# Design review: an antibody Fv against Selenoprotein F

The binder covers a surface of Rhabditida Selenoprotein F made up of a short helix, neighbouring strands and their adjoining loops, with a mix of charged, polar and hydrophobic side chains.

Target sequence: MDCRCSANKVEAEHKKYPLAHIEICECNLARFPQVQAFVKSDMVNQWGSHVKVRHVRGTLPTIKLKDVYGETQQTMNIEKWDTDTITEFLNAWIDY

Starting Fv: VH: QVQLKESGPDLVQPSQTLSLTCTVSGFSLTSYALHWVRQPPGKGLEWVGTLTFRGGIIYNSALKSRLSISRDTSKNQVFLKLSSLETEDTAMYYCTRESYGRDNYFYLEYWGQGTSVTVSS VL: DIQMTQTTSSLSASLGDRVTFSCRASQDIDGDVNWYQQKPDGTVKLLIFYASTLQSGVPSRFSGSGSGTDYSLTIANLEQEDFATYFCQQDYGLLLTFGSGTKLEIK

Structure prediction before any mutation:
Amino acid sequence: MDCRCSANKVEAEHKKYPLAHIEICECNLARFPQVQAFVKSDMVNQWGSHVKVRHVRGTLPTIKLKDVYGETQQTMNIEKWDTDTITEFLNAWIDY
Amino acid sequence: QVQLKESGPDLVQPSQTLSLTCTVSGFSLTSYALHWVRQPPGKGLEWVGTLTFRGGIIYNSALKSRLSISRDTSKNQVFLKLSSLETEDTAMYYCTRESYGRDNYFYLEYWGQGTSVTVSS
Amino acid sequence: DIQMTQTTSSLSASLGDRVTFSCRASQDIDGDVNWYQQKPDGTVKLLIFYASTLQSGVPSRFSGSGSGTDYSLTIANLEQEDFATYFCQQDYGLLLTFGSGTKLEIK
């Protein structure tokens, strides 16, 4: 997400989702140490089954926001995010 | 040790409201999601709904219009109410606790013994 | 809703046999399948989670496999306590569904 347009998030912040997948690939995860720290620790467990880690070959670190059926509604590249940013994002966007 | 026990009436009439209670021990309802699952005689398991550990509710879409799930965390109880009963609601009703294993995977680990409910005139 | 199909309602087998239970999802569920055993008295027990991971305390004669839409549970060297009904269950989304179950009966 490009933060240079910080005023343009109203519609995305008003809609919340019951489920997110964090997609990673072990093949490149070491290049993203903040994402690695998040998914490999208890930090990721704060939302129970509403935040799930999935291993997708060749992917760059990604959050997919999903409806109750598991259908992807939005996709966010998170490769440059730190653990605090991931936590704050999930707290703001996941509702259950 | 984690335990769940369902309770409620065993015989109810059509058009009435079924009220069931799941009493839990060995864990906090604010830490684990709890599910209701039912099984009609001779048939398979059907998920009824989820009470999330934050107090949210997710309902089976086919039952949503008749279904209410709630909790009292101070009494360690979860409640199921199913209105406008029909004979097809006859089933064994279970409550079960969601747990997670390694690598952020989820499953229904602890199950109550179930309570039998017959809907008959 | 994601449907889980177990087309075989019952299987007959003898002690010592190897049996395989099949389960098909109506869409790719990326391994989000759990397997449960229900004894004749109604007791339900988790066997396998995430398609292939054996739950603690479950005998190693049980195994799970599959990917995409097709999943299976295998029991090697059947024992008396294995005669029960077996359900697959998906949790890909938040609306859980079970297969209709396959009853394993003694031949």
């Amino acid at each position: 997400m490009d933060c240079r347009c910080s005023a343009n998030k109203v519609e995305a912040e008003h809609k919340k989702y019951p489920l997110a997948h964090i997609e990673i690939c072990e093949c490149n995860l070491a290049r993203f140490p903040q994402v690695q720290a998040f998914v490999k620790s208890d930090m990721v467990n704060q939302w129970g089954s509403h935040v799930k880690v999935r291993h997708v070959r060749g992917t760059l670190p990604t959050i997919k926001l999903k409806d109750v059926y598991g259908e992807t509604q939005q996709t966010m590249n998170i490769e440059k995010w730190d653990t605090d940013t991931i936590t704050e994002f999930l707290n703001a966007w996941i509702d259950y | 040790q984690v335990q769940l026990k369902e309770s409620g009436p065993d015989l109810v009439q059509p058009s009435q409201t079924l009220s069931l209670t799941c009493t839990v021990s060995g864990f906090s309802l604010t830490s684990y999601a709890l599910h209701w699952v039912r099984q009609p005689p001779g048939k398979g398991l059907e998920w009824v709904g989820t009470l999330t550990f934050r107090g949210g509710i997710i309902y089976n879409s086919a039952l949503k219009s008749r279904l209410s799930i709630s909790r009292d965390t101070s009494k360690n109880q979860v409640f199921l109410k199913l209105s406008s009963l029909e004979t097809e609601d006859t089933a064994m009703y279970y409550c079960t606790r969601e747990s997670y294993g390694r690598d952020n995977y989820f499953y229904l680990e602890y199950w109550g013994q179930g309570t039998s409910v017959t809907v008959s005139s | 809703d994601i449907q889980m199909t177990q087309t075989t309602s019952s299987l007959s087998a003898s002690l010592g046999d190897r049996v395989t239970f099949s389960c098909r999802a109506s869409q790719d569920i990326d391994g989000d399948v759990n397997w449960y055993q229900q004894k004749p008295d109604g007791t339900v027990k988790l066997l396998i989670f995430y398609a292939s991971t054996l739950q603690s305390g479950v005998p190693s004669r049980f195994s799970g496999s599959g990917s995409g839409t097709d999943y299976s549970l295998t029991i090697a060297n059947l024992e008396q306590e294995d005669f029960a009904t077996y359900f697959c269950q998906q949790d890909y989304g938040l609306l859980l569904t079970f297969g209709s179950g396959t009853k394993l009966e003694i031949k």

All structures and binding effects here are computed, and none has been measured. Binder residues carry H: or L: for the heavy or light chain, while target residues have no prefix, so H50 is a target histidine. Numbering is sequential along each chain. Each candidate is made from, and compared with, the parent sequence, the best design up to that point.

1. H:G101→T + L:Y92→W. The CDR-H3 glycine has no stable contact, and the CDR-L3 tyrosine rests against H21 and G70. The candidate ranks higher and becomes the parent sequence. H:T101 makes a backbone hydrogen bond to N45, while L:W92 makes one to H21 and lies against H21 and R54. L:D32 and L:D91 gain salt bridges to K52. Both loops may be better seated, though neither mutation can be credited alone.

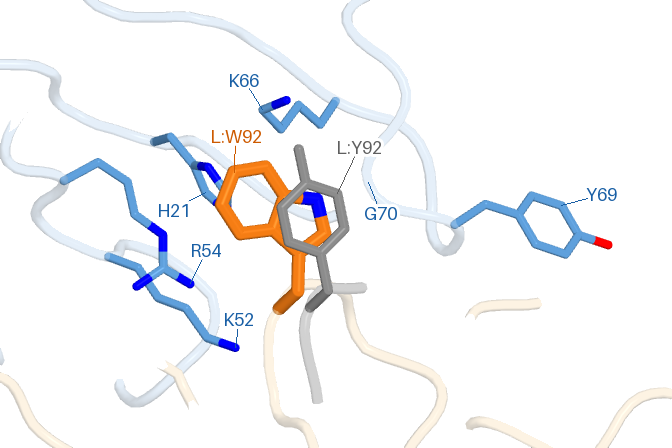
L:Y92→W near H21, R54 and G70, with the old side chain gray, the new one orange and target residues blue. In every panel, a dashed line is a polar contact in that particular model; the text counts only contacts that most of the models share.

2. H:E98→V + H:R102→S. In CDR-H3, the glutamate hydrogen-bonds to S49 and the arginine grazes S41, D42 and N45. Predicted affinity decreases. Valine finds no lasting partner, and serine stays marginal. Replacing a polar partner of S49 with a hydrocarbon side chain may contribute.

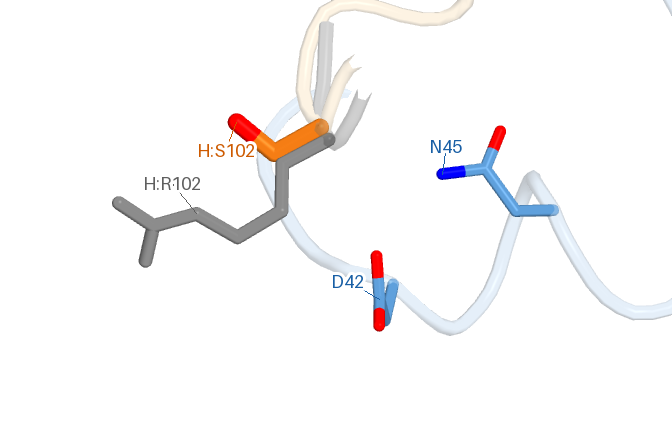
H:R102→S beside D42 and N45.

3. L:D32→K + L:L94→E. The CDR-L1 aspartate forms salt bridges with K52 and R54. The CDR-L3 leucine sits among P18, L19, H50 and V68, sharing a backbone hydrogen bond with V68. This pair ranks far lower, and the pose shifts. Lysine only brushes V53, while glutamate pairs with K66 and hydrogen-bonds to H21. Charge repulsion and lost hydrophobic packing probably outweigh those new bonds.

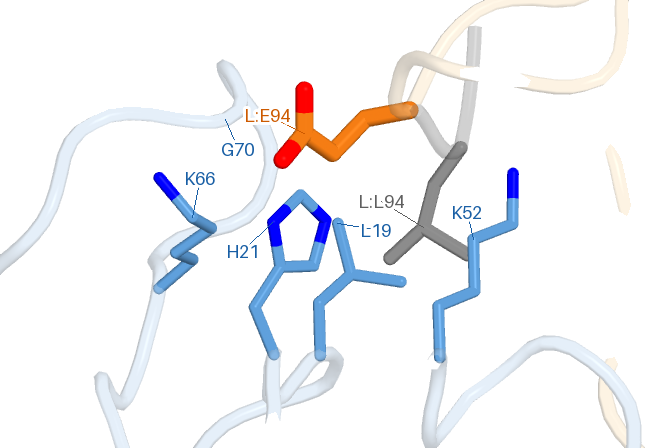
L:L94→E near L19, H21 and K66, with the old binder laid onto the new pose.

4. H:I58→D + H:F106→M. The CDR-H2 isoleucine lightly touches H50, and the CDR-H3 phenylalanine covers G48, S49 and K52. The result ranks lower. Aspartate hydrogen-bonds to H50, but methionine keeps only S49, and hydrogen bonds from H:R54, H:E98 and H:T101 disappear. The cost may lie in this wider rearrangement of the heavy-chain contacts.

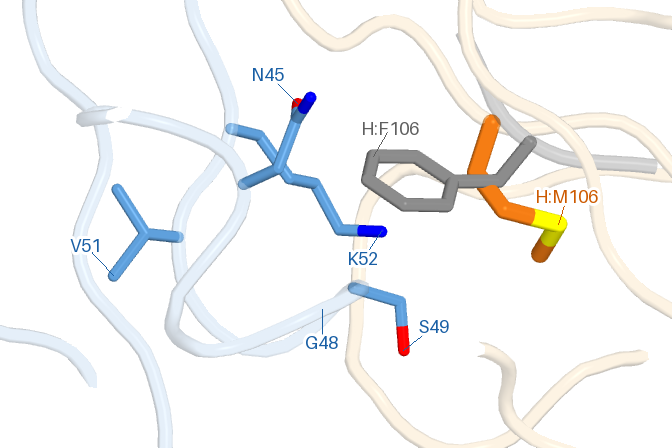
H:F106→M with G48, S49 and K52.

5. H:F53→L + L:W92→Y. The CDR-H2 phenylalanine contacts W47, G48 and Y96, and the tryptophan contacts H21 and R54. Predicted affinity is about the same, so the parent sequence stays. Leucine skims Q46 and G48, and tyrosine meets G70. The lost contacts do not explain the tie, which cautions against crediting tryptophan alone for candidate 1.

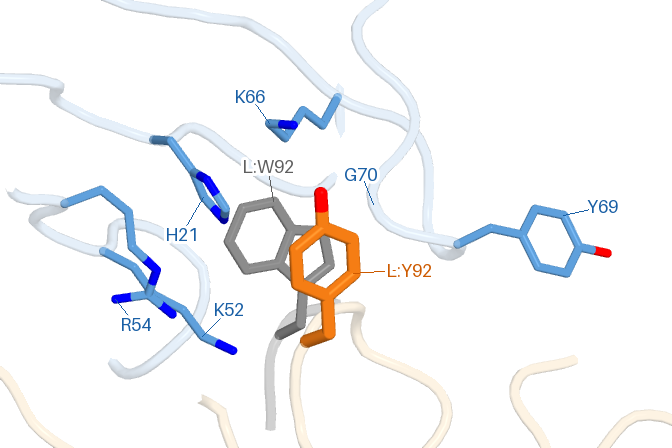
L:W92→Y near H21, R54 and G70.

6. L:D30→Y + L:L95→M. The CDR-L1 aspartate just reaches R54 and H55, while the CDR-L3 leucine lies against V68 and Y69. The ranking holds level, and neither mutation is kept. Tyrosine contacts V56, and methionine retains leucine's partners while adding a backbone hydrogen bond with V68. These gains may offset the loss of the salt bridge between L:D32 and K52.

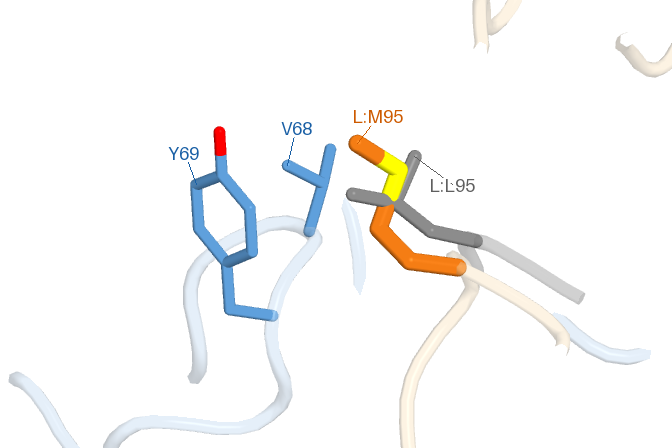
L:L95→M beside V68 and Y69.

7. L:G93→S + L:L94→W. The glycine makes a backbone hydrogen bond to K52, and the leucine occupies the patch formed by P18, L19, H50 and V68. Predicted affinity decreases sharply. Serine touches Y69 but lacks the K52 bond. Tryptophan keeps the V68 backbone bond yet rests only against H50, suggesting that it is too bulky for the patch.

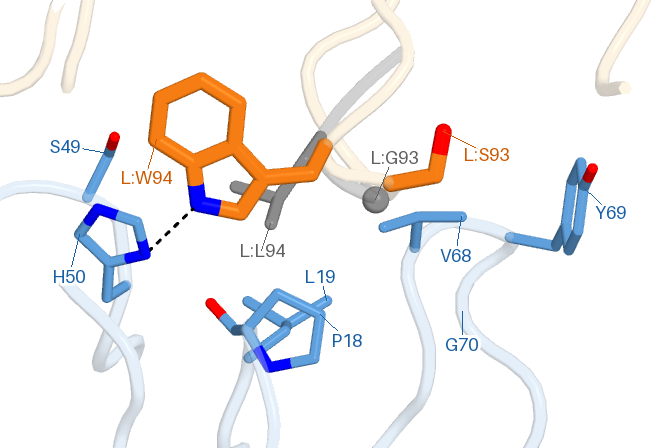
L:G93→S + L:L94→W with P18, L19, H50, V68 and Y69.

8. H:T52→W + L:L94→F. The CDR-H2 threonine touches Y96, and the leucine fills its patch beside V68. This candidate ranks below the parent sequence. Tryptophan contacts S49 and hydrogen-bonds to H50. Phenylalanine keeps leucine's neighbours but loses the V68 backbone bond, and L:D32 loses its bridge to K52. The larger rings may displace the light-chain loops.

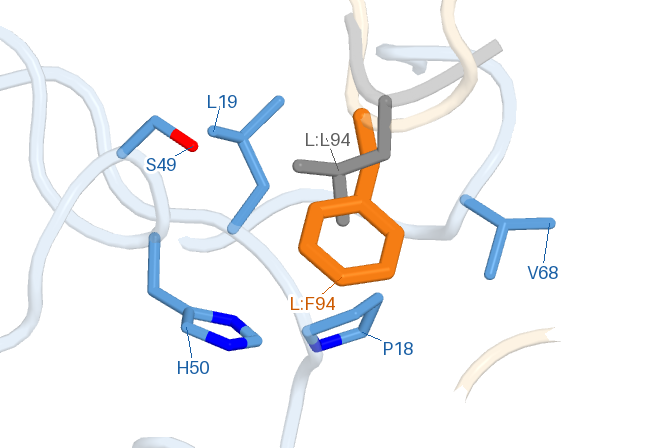
L:L94→F among P18, L19, H50 and V68.

9. H:R54→Y + L:Y50→K. The CDR-H2 arginine lies against Y96 and hydrogen-bonds to it, whereas the CDR-L2 tyrosine has no consistent contact. Predicted affinity hardly moves, and the parent sequence stands. H:Y54 still touches Y96 and bonds to the Q46 backbone, while L:K50 sits near the like-charged R54. Favorable and unfavorable effects may cancel.

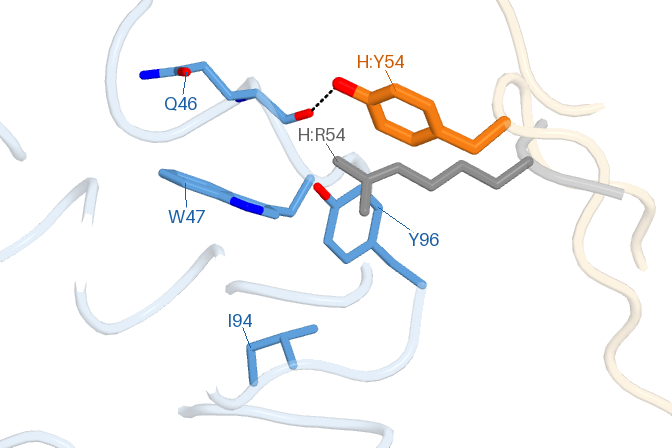
H:R54→Y near Q46, W47 and Y96.

10. H:F53→L + L:L95→F. The phenylalanine being replaced spans W47, G48 and Y96, and the light-chain leucine meets V68 and Y69. The pair ranks about the same and is not retained. H:L53 keeps only W47, while L:F95 leans on Y69 and shares a backbone hydrogen bond with V68. Both positions appear to tolerate other hydrophobic side chains.

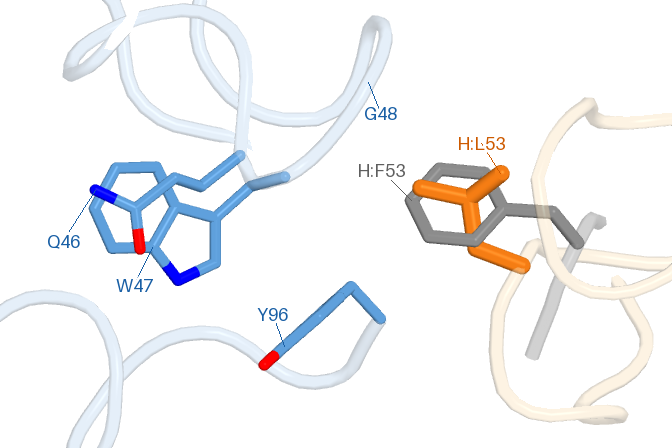
H:F53→L with W47, G48 and Y96.

11. L:Y50→P + L:L94→F. The tyrosine has no regular partner, and the leucine contacts P18, L19, H50 and V68. A decrease in predicted affinity follows. Proline gains no contact, and phenylalanine retains only L19 and H50, without the V68 backbone bond. A poorly fitting ring is again plausible, although proline could also distort CDR-L2.

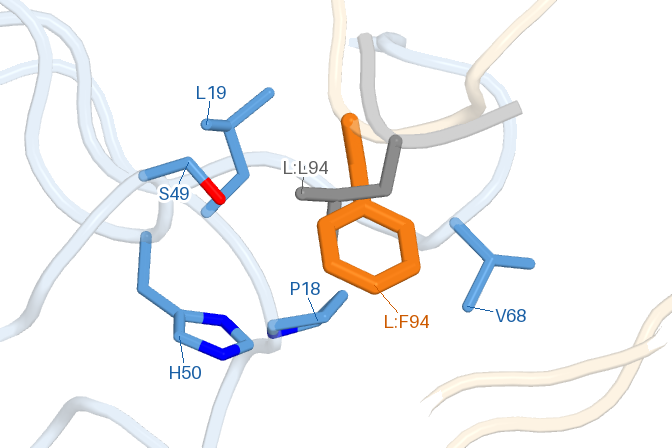
L:L94→F beside P18, L19, H50 and V68.

12. H:F106→V + L:D91→E. The phenylalanine covers G48, S49 and K52, and the CDR-L3 aspartate holds K52 through a salt bridge and a backbone hydrogen bond. The rank is essentially unchanged, as the parent sequence remains in place. Valine touches only S49, and glutamate keeps only the backbone bond. New hydrogen bonds from H:R102 to the backbone of V39, K40 and S41 may compensate.

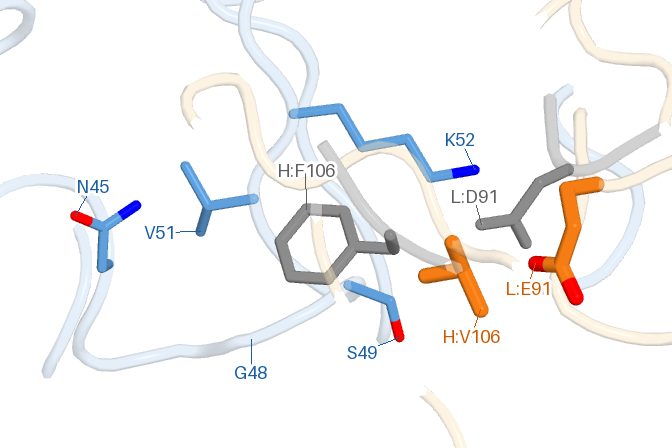
H:F106→V + L:D91→E near G48, S49 and K52.

13. H:N104→Y + L:W92→Y. The CDR-H3 asparagine hydrogen-bonds to N45 and the backbone of V51 and V53, and touches V44, K52 and V53. The tryptophan lies against H21 and R54. Together the mutations rank lower. H:Y104 contacts only V53, and L:Y92 only G70. Since candidate 5 tolerates the same light-chain reversion, losing the asparagine's hydrogen bonds is the likelier cause.

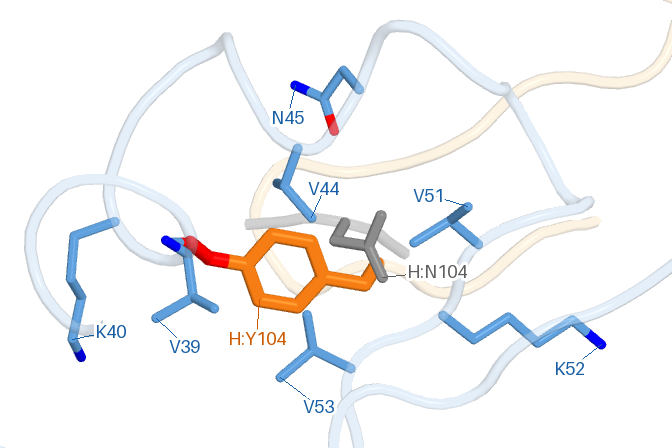
H:N104→Y with V44, N45, V51 and V53.

14. L:D91→N + L:G93→N. Both original residues make backbone hydrogen bonds to K52, and the aspartate adds a salt bridge. Predicted affinity increases, making this the new parent sequence. The salt bridge goes, but the backbone bonds persist, and L:N93 rests against Y69 and bonds to its backbone. L:D30 gains a hydrogen bond to H55, and L:W92 a backbone bond to R54. This broader polar network probably accounts for the pair's advantage.

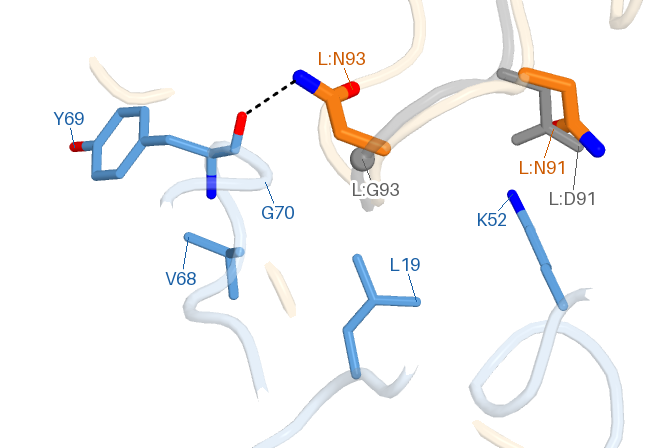
L:D91→N + L:G93→N near K52, Y69 and G70.

15. L:W92→E + L:L94→F. The tryptophan now contacts H21, R54 and G70, with backbone bonds to H21 and R54, and the leucine holds its usual patch. The candidate ranks far lower. Glutamate forms a salt bridge with R54 but gives up the ring's packing, phenylalanine reaches only H50, and L:D30 loses its bonds to H55. The added charge pair apparently cannot replace so much contact.

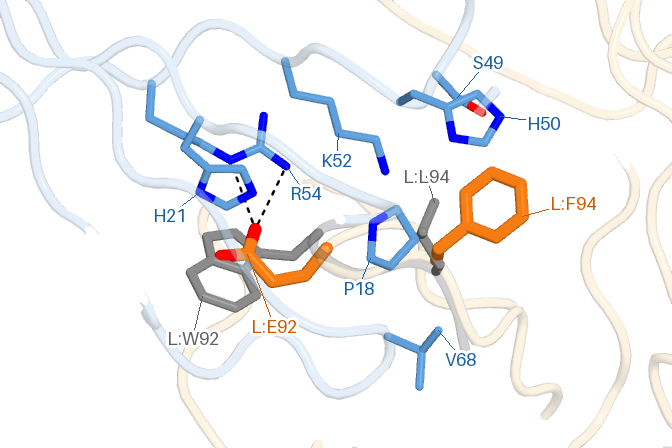
L:W92→E + L:L94→F with H21, H50, R54 and V68.

16. H:F53→I + L:L94→M. The phenylalanine lies across W47, G48 and Y96, and the leucine among P18, L19, H50 and V68. Predicted affinity stays about level, and neither mutation is adopted. Isoleucine makes only glancing contact. Methionine meets L19, S49, H50 and V68 and preserves the V68 backbone bond, suggesting that a flexible chain fits where rings struggle.

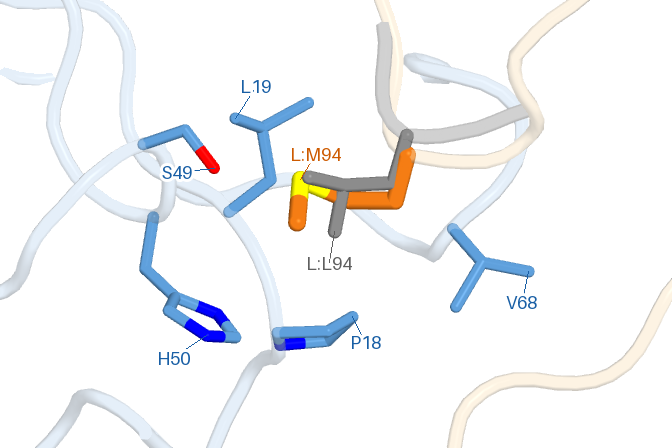
L:L94→M among L19, S49, H50 and V68.

The best design overall is candidate 14, which carries H:G101→T + L:D91→N + L:Y92→W + L:G93→N. It ranks far higher than the start, and its interface is predicted with confidence.

Final Fv: VH: QVQLKESGPDLVQPSQTLSLTCTVSGFSLTSYALHWVRQPPGKGLEWVGTLTFRGGIIYNSALKSRLSISRDTSKNQVFLKLSSLETEDTAMYYCTRESYTRDNYFYLEYWGQGTSVTVSS VL: DIQMTQTTSSLSASLGDRVTFSCRASQDIDGDVNWYQQKPDGTVKLLIFYASTLQSGVPSRFSGSGSGTDYSLTIANLEQEDFATYFCQQNWNLLLTFGSGTKLEIK

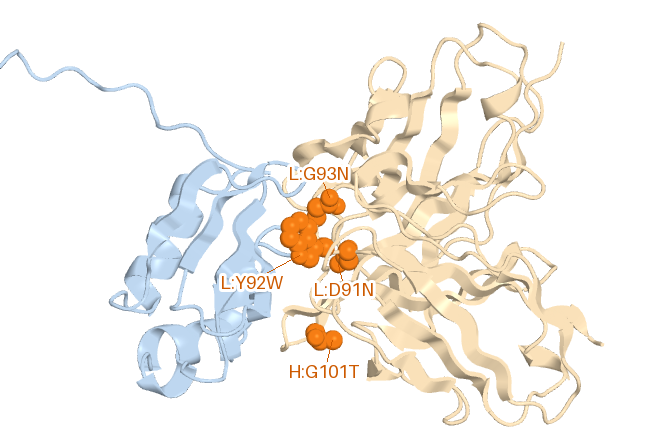
The final complex, with the target pale blue, the binder pale orange and side chains that differ from the start as orange spheres.

Because mutations come in pairs, preferences at single positions are inferences. The predictions most consistently favor a medium-sized, non-aromatic hydrophobic side chain at L:94, leucine or perhaps methionine, against L19, H50 and V68. They also favor an acid at L:32 facing K52 and R54, and a compact amide at H:104 bonding to N45 and the nearby strand backbone. Asparagines at L:91 and L:93 are favored together, as are H:T101 and L:W92, and H:E98 is worth keeping beside S49.

There is more latitude at H:53 and L:95, where other hydrophobic residues appear in candidates of similar rank. The predictions argue against an aromatic ring or an acid at L:94, a positive charge at L:32, and a bulky ring in place of the amide at H:104.